The starting design is an antibody Fv modelled against probable N-acetyltransferase 14 from Chitinophagaceae. All structures and binding effects here are computed predictions, not experimental findings.

Target: MELKTITTNTPEYEAMIALRTKVLLDPIGIPRSYINPEKERSDVLIGAYEEDNLIGCCILTAVDENTLQLRQMAVDTVLQQKGIGAAILAFAENIAKERGYKMLMMHARDAVIGFYQKCGYQICGEQFFEVGIGHHKMQKQLS

Starting design, numbered sequentially along each chain: VH: QVQLQESGPGLVAPSQSLSITCTVSGFSLTKKGVNWVRQPPGKGLEWLGMIRSKGTTYYNSALKSRLSISKDNSKSQVFLKMNSLHTDDTARYYCARAHKRAFAYWGQGTTVTVSS VL: DIVLTQSPASLSASVGETVTITCRASGNVYGYFAWYQQKQGKSPQLLVYYGRWLADGVPSRFSGSGSGTQYSLKINSLQPDDFGSYYCQHLELPYTFGGGTKLEIK

This is the structural model for those sequences.
Amino acid sequence: MELKTITTNTPEYEAMIALRTKVLLDPIGIPRSYINPEKERSDVLIGAYEEDNLIGCCILTAVDENTLQLRQMAVDTVLQQKGIGAAILAFAENIAKERGYKMLMMHARDAVIGFYQKCGYQICGEQFFEVGIGHHKMQKQLS
Amino acid sequence: QVQLQESGPGLVAPSQSLSITCTVSGFSLTKKGVNWVRQPPGKGLEWLGMIRSKGTTYYNSALKSRLSISKDNSKSQVFLKMNSLHTDDTARYYCARAHKRAFAYWGQGTTVTVSS
Amino acid sequence: DIVLTQSPASLSASVGETVTITCRASGNVYGYFAWYQQKQGKSPQLLVYYGRWLADGVPSRFSGSGSGTQYSLKINSLQPDDFGSYYCQHLELPYTFGGGTKLEIK
């Protein structure tokens, strides 16, 4: 498994959009056009690869000078590999540390809170709903 | 340089088994998978299956009961076996390697004729 | 399994014309989509990956487009070397090819 950053307006970004659409958007009826490449140009775009295939991805977006938000975590479940999400998260944390951020946070769907807790993240707020799905904010201090 | 080359029996009788070898160079089978595709005379391409670098196999749904794909990493060889051959299995058989989720590298193909 | 319906099955055109080949998927393939050219007696050659990106060495007169279930290959200003067969493919397991389009000189 190889992890690397992706640049918008590349074939690699097209594959990332495809994976996000399949895993995150299509199941909840949201169209691919919801993704705005211009708004994502300044984000850190991360891809996980096996045999030159994109098998997972996420986005890091600055919240402020100390905090990045992890968004759009998608793992290709058809390939049935374990540990992809954890590997992406570890790579994201290292990038965040290298760039001087102190905190990584996400809006985790309730079904995946256990995964983030095993990775050292803590719930930090009350449940909220997006598109009818329950979420919690979770965060981890980096250092 | 990535290369794939198929080697097969040429002529096989119906009801018998087909065995084809794909020999690869310019990449490691521990790092990349290989796909099998066939083309009957005058007809289109049909994906048969693949073997991934870690040994997981996937097959064409209609053919999977007759297909087996295996490999020998140390010999850089991938093997296709098809049982219970019919005359309809007459085709040119290709192995191919994907890059960026498309078949960027193809062998020359080997023709297999199923006839009594 | 996703079925690809490729059209037309055959097409006659003159050098210098522009042609479009279409491929419709029975389900969303999310841009995991490729186009291939095959000349008689030769192996297929990749033209387009991820629905619209040209493979190395492919002339810019070729273009791929589409998303979801509808994909097209357009060939502008046909050259003599462009005549042959064309196949679409989706790469959501299990993979399938379209039925092909034979492009012949008029």

The heavy chain faces an acidic stretch, target E50, E51 and D52, with the basic residues K32, R52, K54 and R97. Its K100 and R101 reach target E12 and D76. The light chain lays aromatic side chains along the helical surface from target P11 to D26, and its E92 pairs with target K22.

## Light-chain Y30→E

The predicted binding outcome for light-chain Y30→E, compared with the starting design, is a loss. Tyrosine lies against target A18, T21, K22 and D26 and hydrogen-bonds to D26. Glutamate trades all this for a salt bridge to target R32, apparently too little to replace the ring's broad contact. Tyrosine stays.

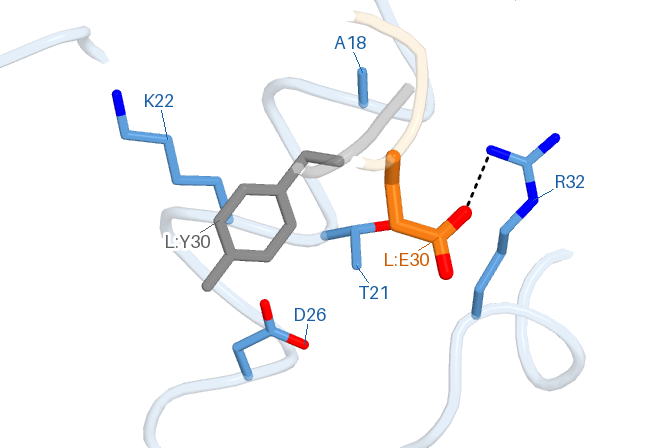
Light-chain Y30→E, with the old side chain gray, the new one orange, and target A18, T21, K22, D26 and R32 blue. Each close-up shows one of several predicted models, with close polar atoms joined by dashes; some don't hold up in repeat predictions, and the text doesn't count them.

## Heavy-chain K100→Q

With heavy-chain K100→Q in place, the binder is predicted to outbind the starting design. Lysine forms a salt bridge with target E12, whereas glutamine only grazes target P11, E12 and D52. These contacts do not explain the gain, but the mutation is carried forward.

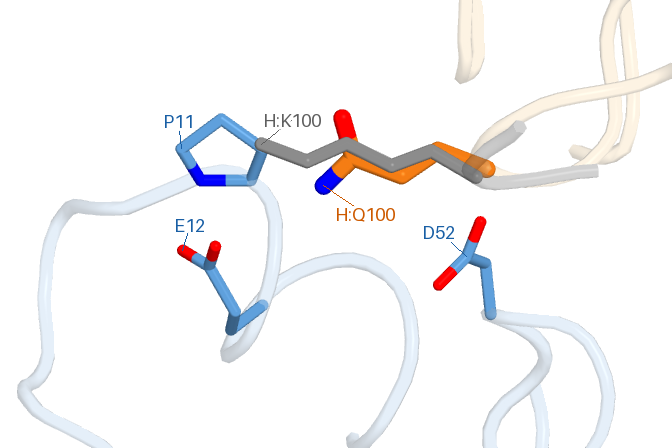
Heavy-chain K100→Q beside target P11, E12 and D52.

## Heavy-chain S53→G + light-chain E92→W

With heavy-chain S53→G + light-chain E92→W, the binder is expected to bind less tightly than the best design so far. Glycine keeps the backbone hydrogen bond to target E51 but loses serine's side-chain bond and packing there. Tryptophan still touches target K22, without the salt bridge. Either loss could be responsible, and neither mutation is kept.

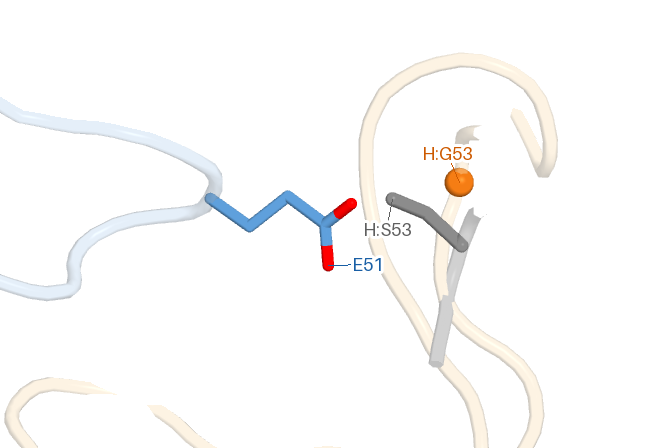
Heavy-chain S53→G beside target E51.

## Heavy-chain K32→Y

With heavy-chain K32→Y, the modelled association with the target improves. Lysine offers a salt bridge to target D52, while tyrosine hydrogen-bonds to D52 and rests against both it and E51. Covering this acidic loop seems to be worth more here than pairing charges with it. The mutation is kept.

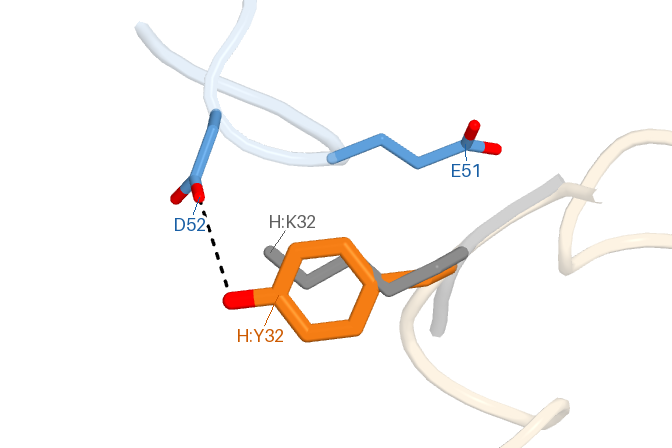
Heavy-chain K32→Y with target E51 and D52.

## Light-chain G31→R

The predicted grip of the light-chain G31→R variant tightens. Glycine has no lasting contact, but arginine forms a salt bridge with target E14 and lies against target R32 despite their like charges. Heavy-chain R101 also gains contacts with target N53 and L54. The added interactions probably outweigh the repulsion, and the mutation is carried forward.

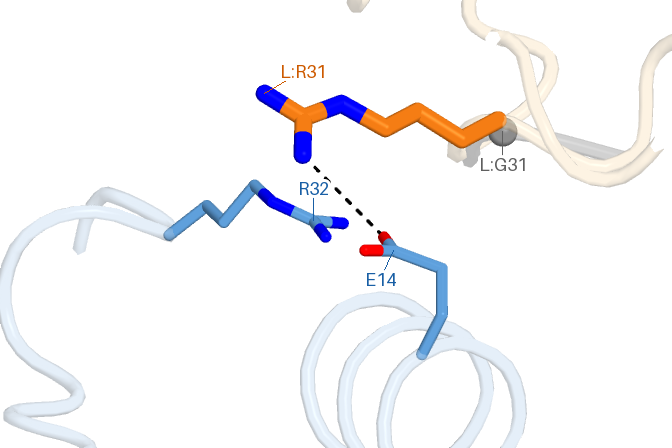
Light-chain G31→R with target E14 and R32.

## Heavy-chain Y32→W + light-chain W53→N

The computed outcome for heavy-chain Y32→W + light-chain W53→N, against the best design so far, is a large loss. Beforehand, the tyrosine covers target E51 and D52, and the light-chain tryptophan covers target N9, T10, P11 and E14. The variant cannot be placed reliably on the target, so its contacts are unknown and neither mutation can be singled out. Both are dropped.

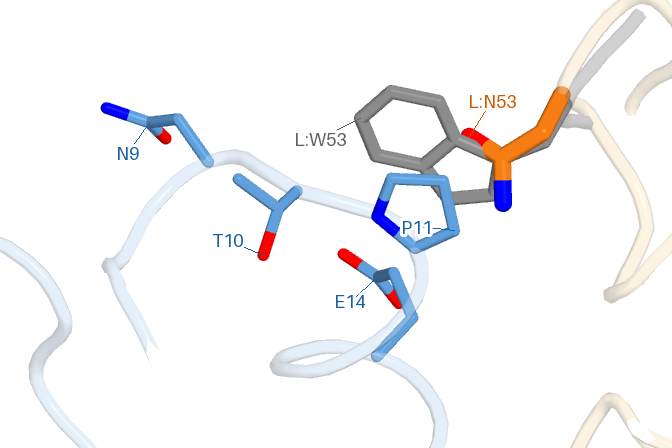
Light-chain W53→N with target N9, T10, P11 and E14.

## Heavy-chain R101→Y

With heavy-chain R101→Y in place, the binder is predicted to fall far short of the best design so far. Tyrosine preserves the contacts with target N53 and L54 but loses the salt bridge to target D76, and light-chain W53 slips off target N9. The missing charge pair is the likeliest cause, and arginine stays.

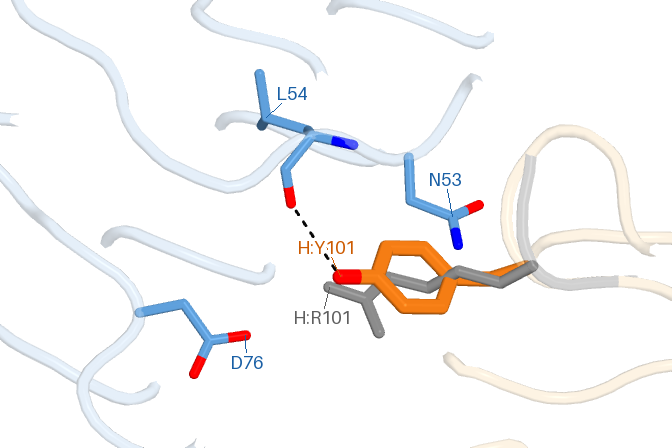
Heavy-chain R101→Y near target N53, L54 and D76.

## Light-chain F33→L

With light-chain F33→L, the binder is expected to bind about as tightly as before. Neither side chain makes steady contact with the target. Neighbouring light-chain Y32 gains a hydrogen bond to the backbone of target A15, without evident benefit. The mutation is not adopted.

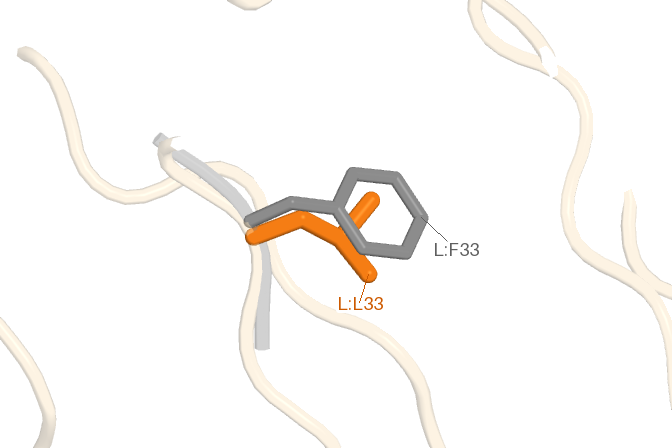
Light-chain F33→L, with no target residue near enough to show.

## Light-chain Y30→F

With light-chain Y30→F, the modelled association holds. Phenylalanine stays against target T21, K22 and D26 but gives up the D26 hydrogen bond and the A18 contact, while light-chain Y50 leaves target P11. Set beside the glutamate variant, this suggests that the ring matters more than its hydroxyl. The best design so far keeps tyrosine.

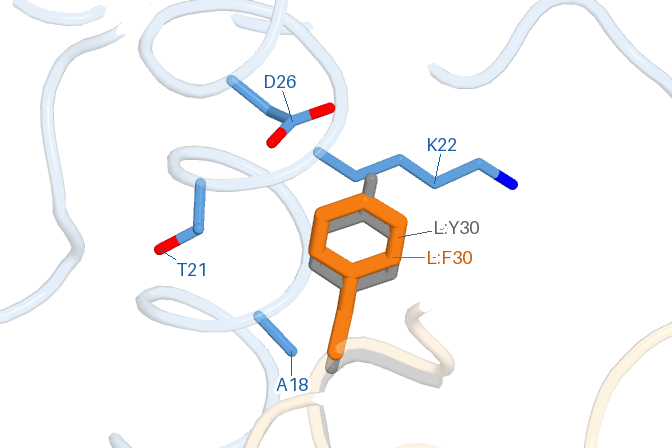
Light-chain Y30→F with target A18, T21, K22 and D26.

## Light-chain Y30→L + R31→M

The predicted grip of the light-chain Y30→L + R31→M variant loosens sharply. Leucine reaches target A18 and K22 but no longer T21 or D26. Methionine touches target A18 and R32 but cannot replace the salt bridge to target E14, which also loses contact with light-chain Y50. The lost ring and lost charge may both contribute, and neither mutation is kept.

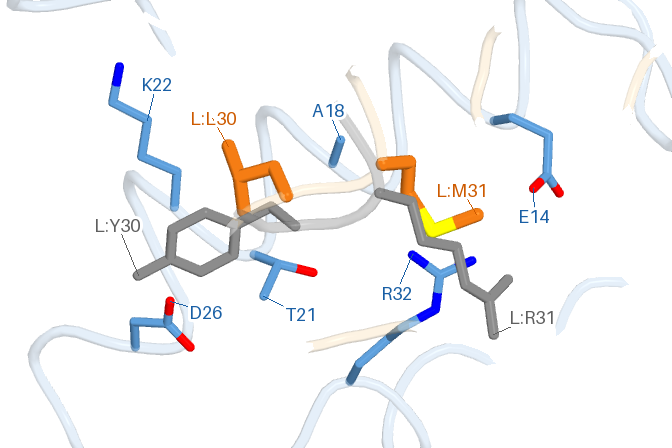
Light-chain Y30→L + R31→M among target E14, A18, T21, K22, D26 and R32.

## Heavy-chain G33→D

For heavy-chain G33→D, the computed result is a large loss against the best design so far. Glycine's backbone hydrogen bond to target E51 disappears, and aspartate merely brushes target N53. Heavy-chain Y32, R52 and S53 each lose a bond to target E51 or D52, although heavy-chain R52 and Q100 find new ones to target E50 and D52. Added bulk and negative charge probably unsettle the fit against this acidic loop. Glycine stays.

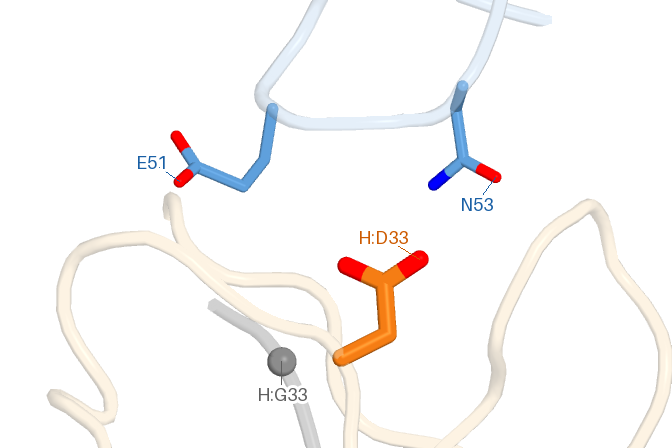
Heavy-chain G33→D near target E51 and N53.

## Heavy-chain A98→S + light-chain Y32→L

With heavy-chain A98→S + light-chain Y32→L in place, the binder is predicted to outbind the best design so far. Serine lightly touches target E51 and N53, where alanine has no steady contact. Leucine sits against target A18 as tyrosine does, and light-chain W53 loses contact with target E14. These small shifts neither explain the gain nor show which mutation supplies it. Both are carried forward.

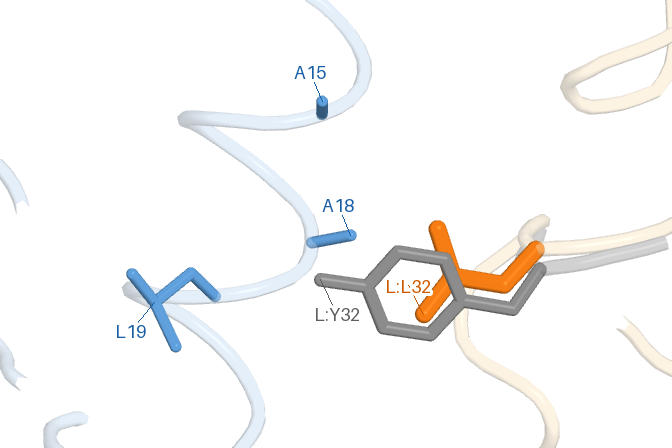
Light-chain Y32→L with target A15, A18 and L19.

## Heavy-chain Y32→H

With heavy-chain Y32→H, the binder is expected to bind about as tightly as the best design so far. Histidine still rests against target E51 and D52 but lacks the hydrogen bond to D52. This supports ring packing as the source of tyrosine's advantage over lysine. Tyrosine is retained.

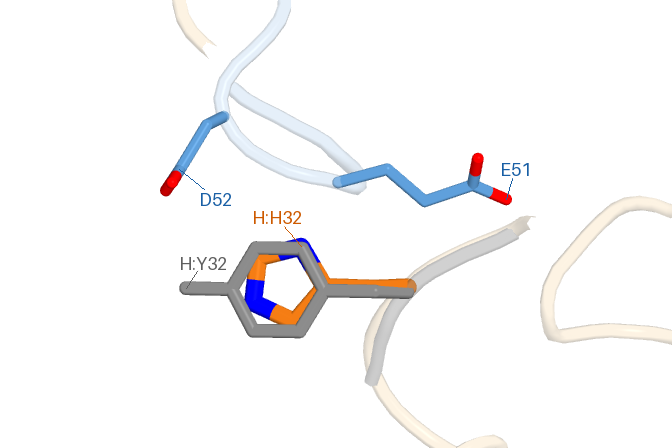
Heavy-chain Y32→H beside target E51 and D52.

## Light-chain Y50→W

With light-chain Y50→W, the modelled association deteriorates badly. The larger ring keeps target E14 and A15 but shifts from P11 to A18, which light-chain L32 stops touching. Heavy-chain Y32 and R97 also lose their bonds to target D52, suggesting that crowding here disturbs both chains. The mutation is dropped.

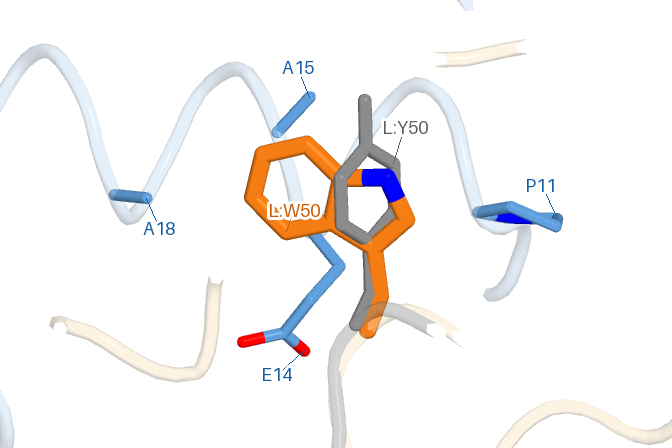
Light-chain Y50→W with target P11, E14, A15 and A18.

## Light-chain E92→Q

The predicted grip of the light-chain E92→Q variant loosens. Glutamine removes a like charge near target D76, but reduces the salt bridge and packing with target K22 to a hydrogen bond. Heavy-chain R97 and R101 lose bonds to target D52 and L54 respectively, while heavy-chain K54 gains packing against target E50. The K22 charge pair seems worth the nearby repulsion, and glutamate stays.

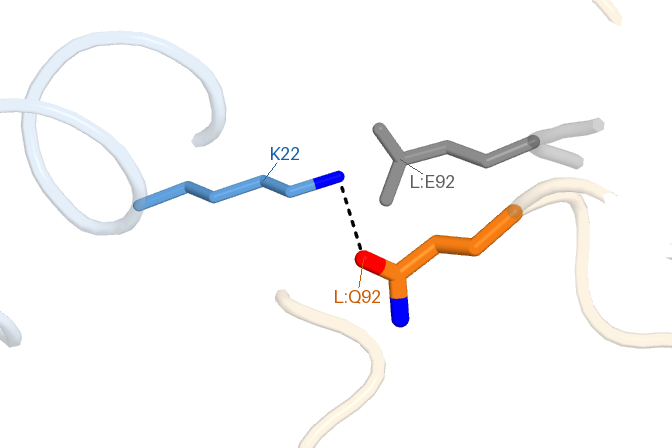
Light-chain E92→Q beside target K22.

## The design and its interface

The best design overall carries heavy-chain K32→Y + A98→S + K100→Q and light-chain G31→R + Y32→L. It is predicted to bind far better than the starting design, with a confidently modelled interface in which heavy-chain Q100 hydrogen-bonds to target E12.

Final design: VH: QVQLQESGPGLVAPSQSLSITCTVSGFSLTKYGVNWVRQPPGKGLEWLGMIRSKGTTYYNSALKSRLSISKDNSKSQVFLKMNSLHTDDTARYYCARSHQRAFAYWGQGTTVTVSS VL: DIVLTQSPASLSASVGETVTITCRASGNVYRLFAWYQQKQGKSPQLLVYYGRWLADGVPSRFSGSGSGTQYSLKINSLQPDDFGSYYCQHLELPYTFGGGTKLEIK

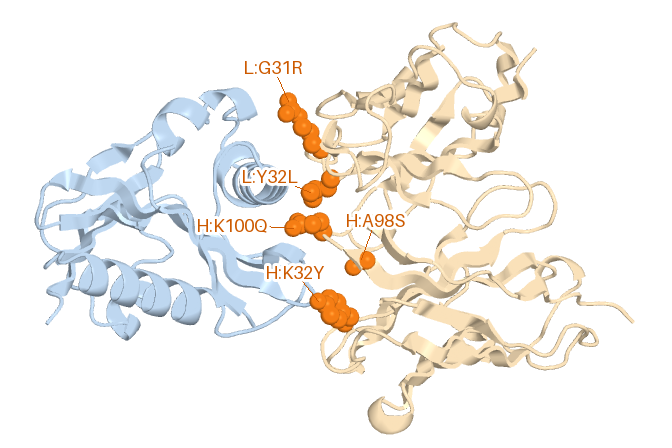
The whole final complex, with the target pale blue, the binder pale orange and side chains that differ from the start as orange spheres.

On the heavy chain, the predictions favor a tyrosine or histidine ring at 32 and glycine at 33 against target E51 and D52, with arginine at 101 for target D76. Heavy-chain R52, S53, K54, R97 and H99 complete the polar network, though none is tested alone. Positive charge is not always preferred, since both replaced lysines give way to neutral residues with a predicted gain.

On the light chain, they favor an aromatic ring at 30, arginine at 31 for target E14, tyrosine at 50 along the helix, and glutamate at 92 for target K22. Light-chain L32 and W53 and heavy-chain S98 are supported only by paired mutations. The changes to avoid are acidic residues at heavy-chain 33 or light-chain 30, tryptophan at light-chain 50, and removal of the charge at heavy-chain 101 or light-chain 92.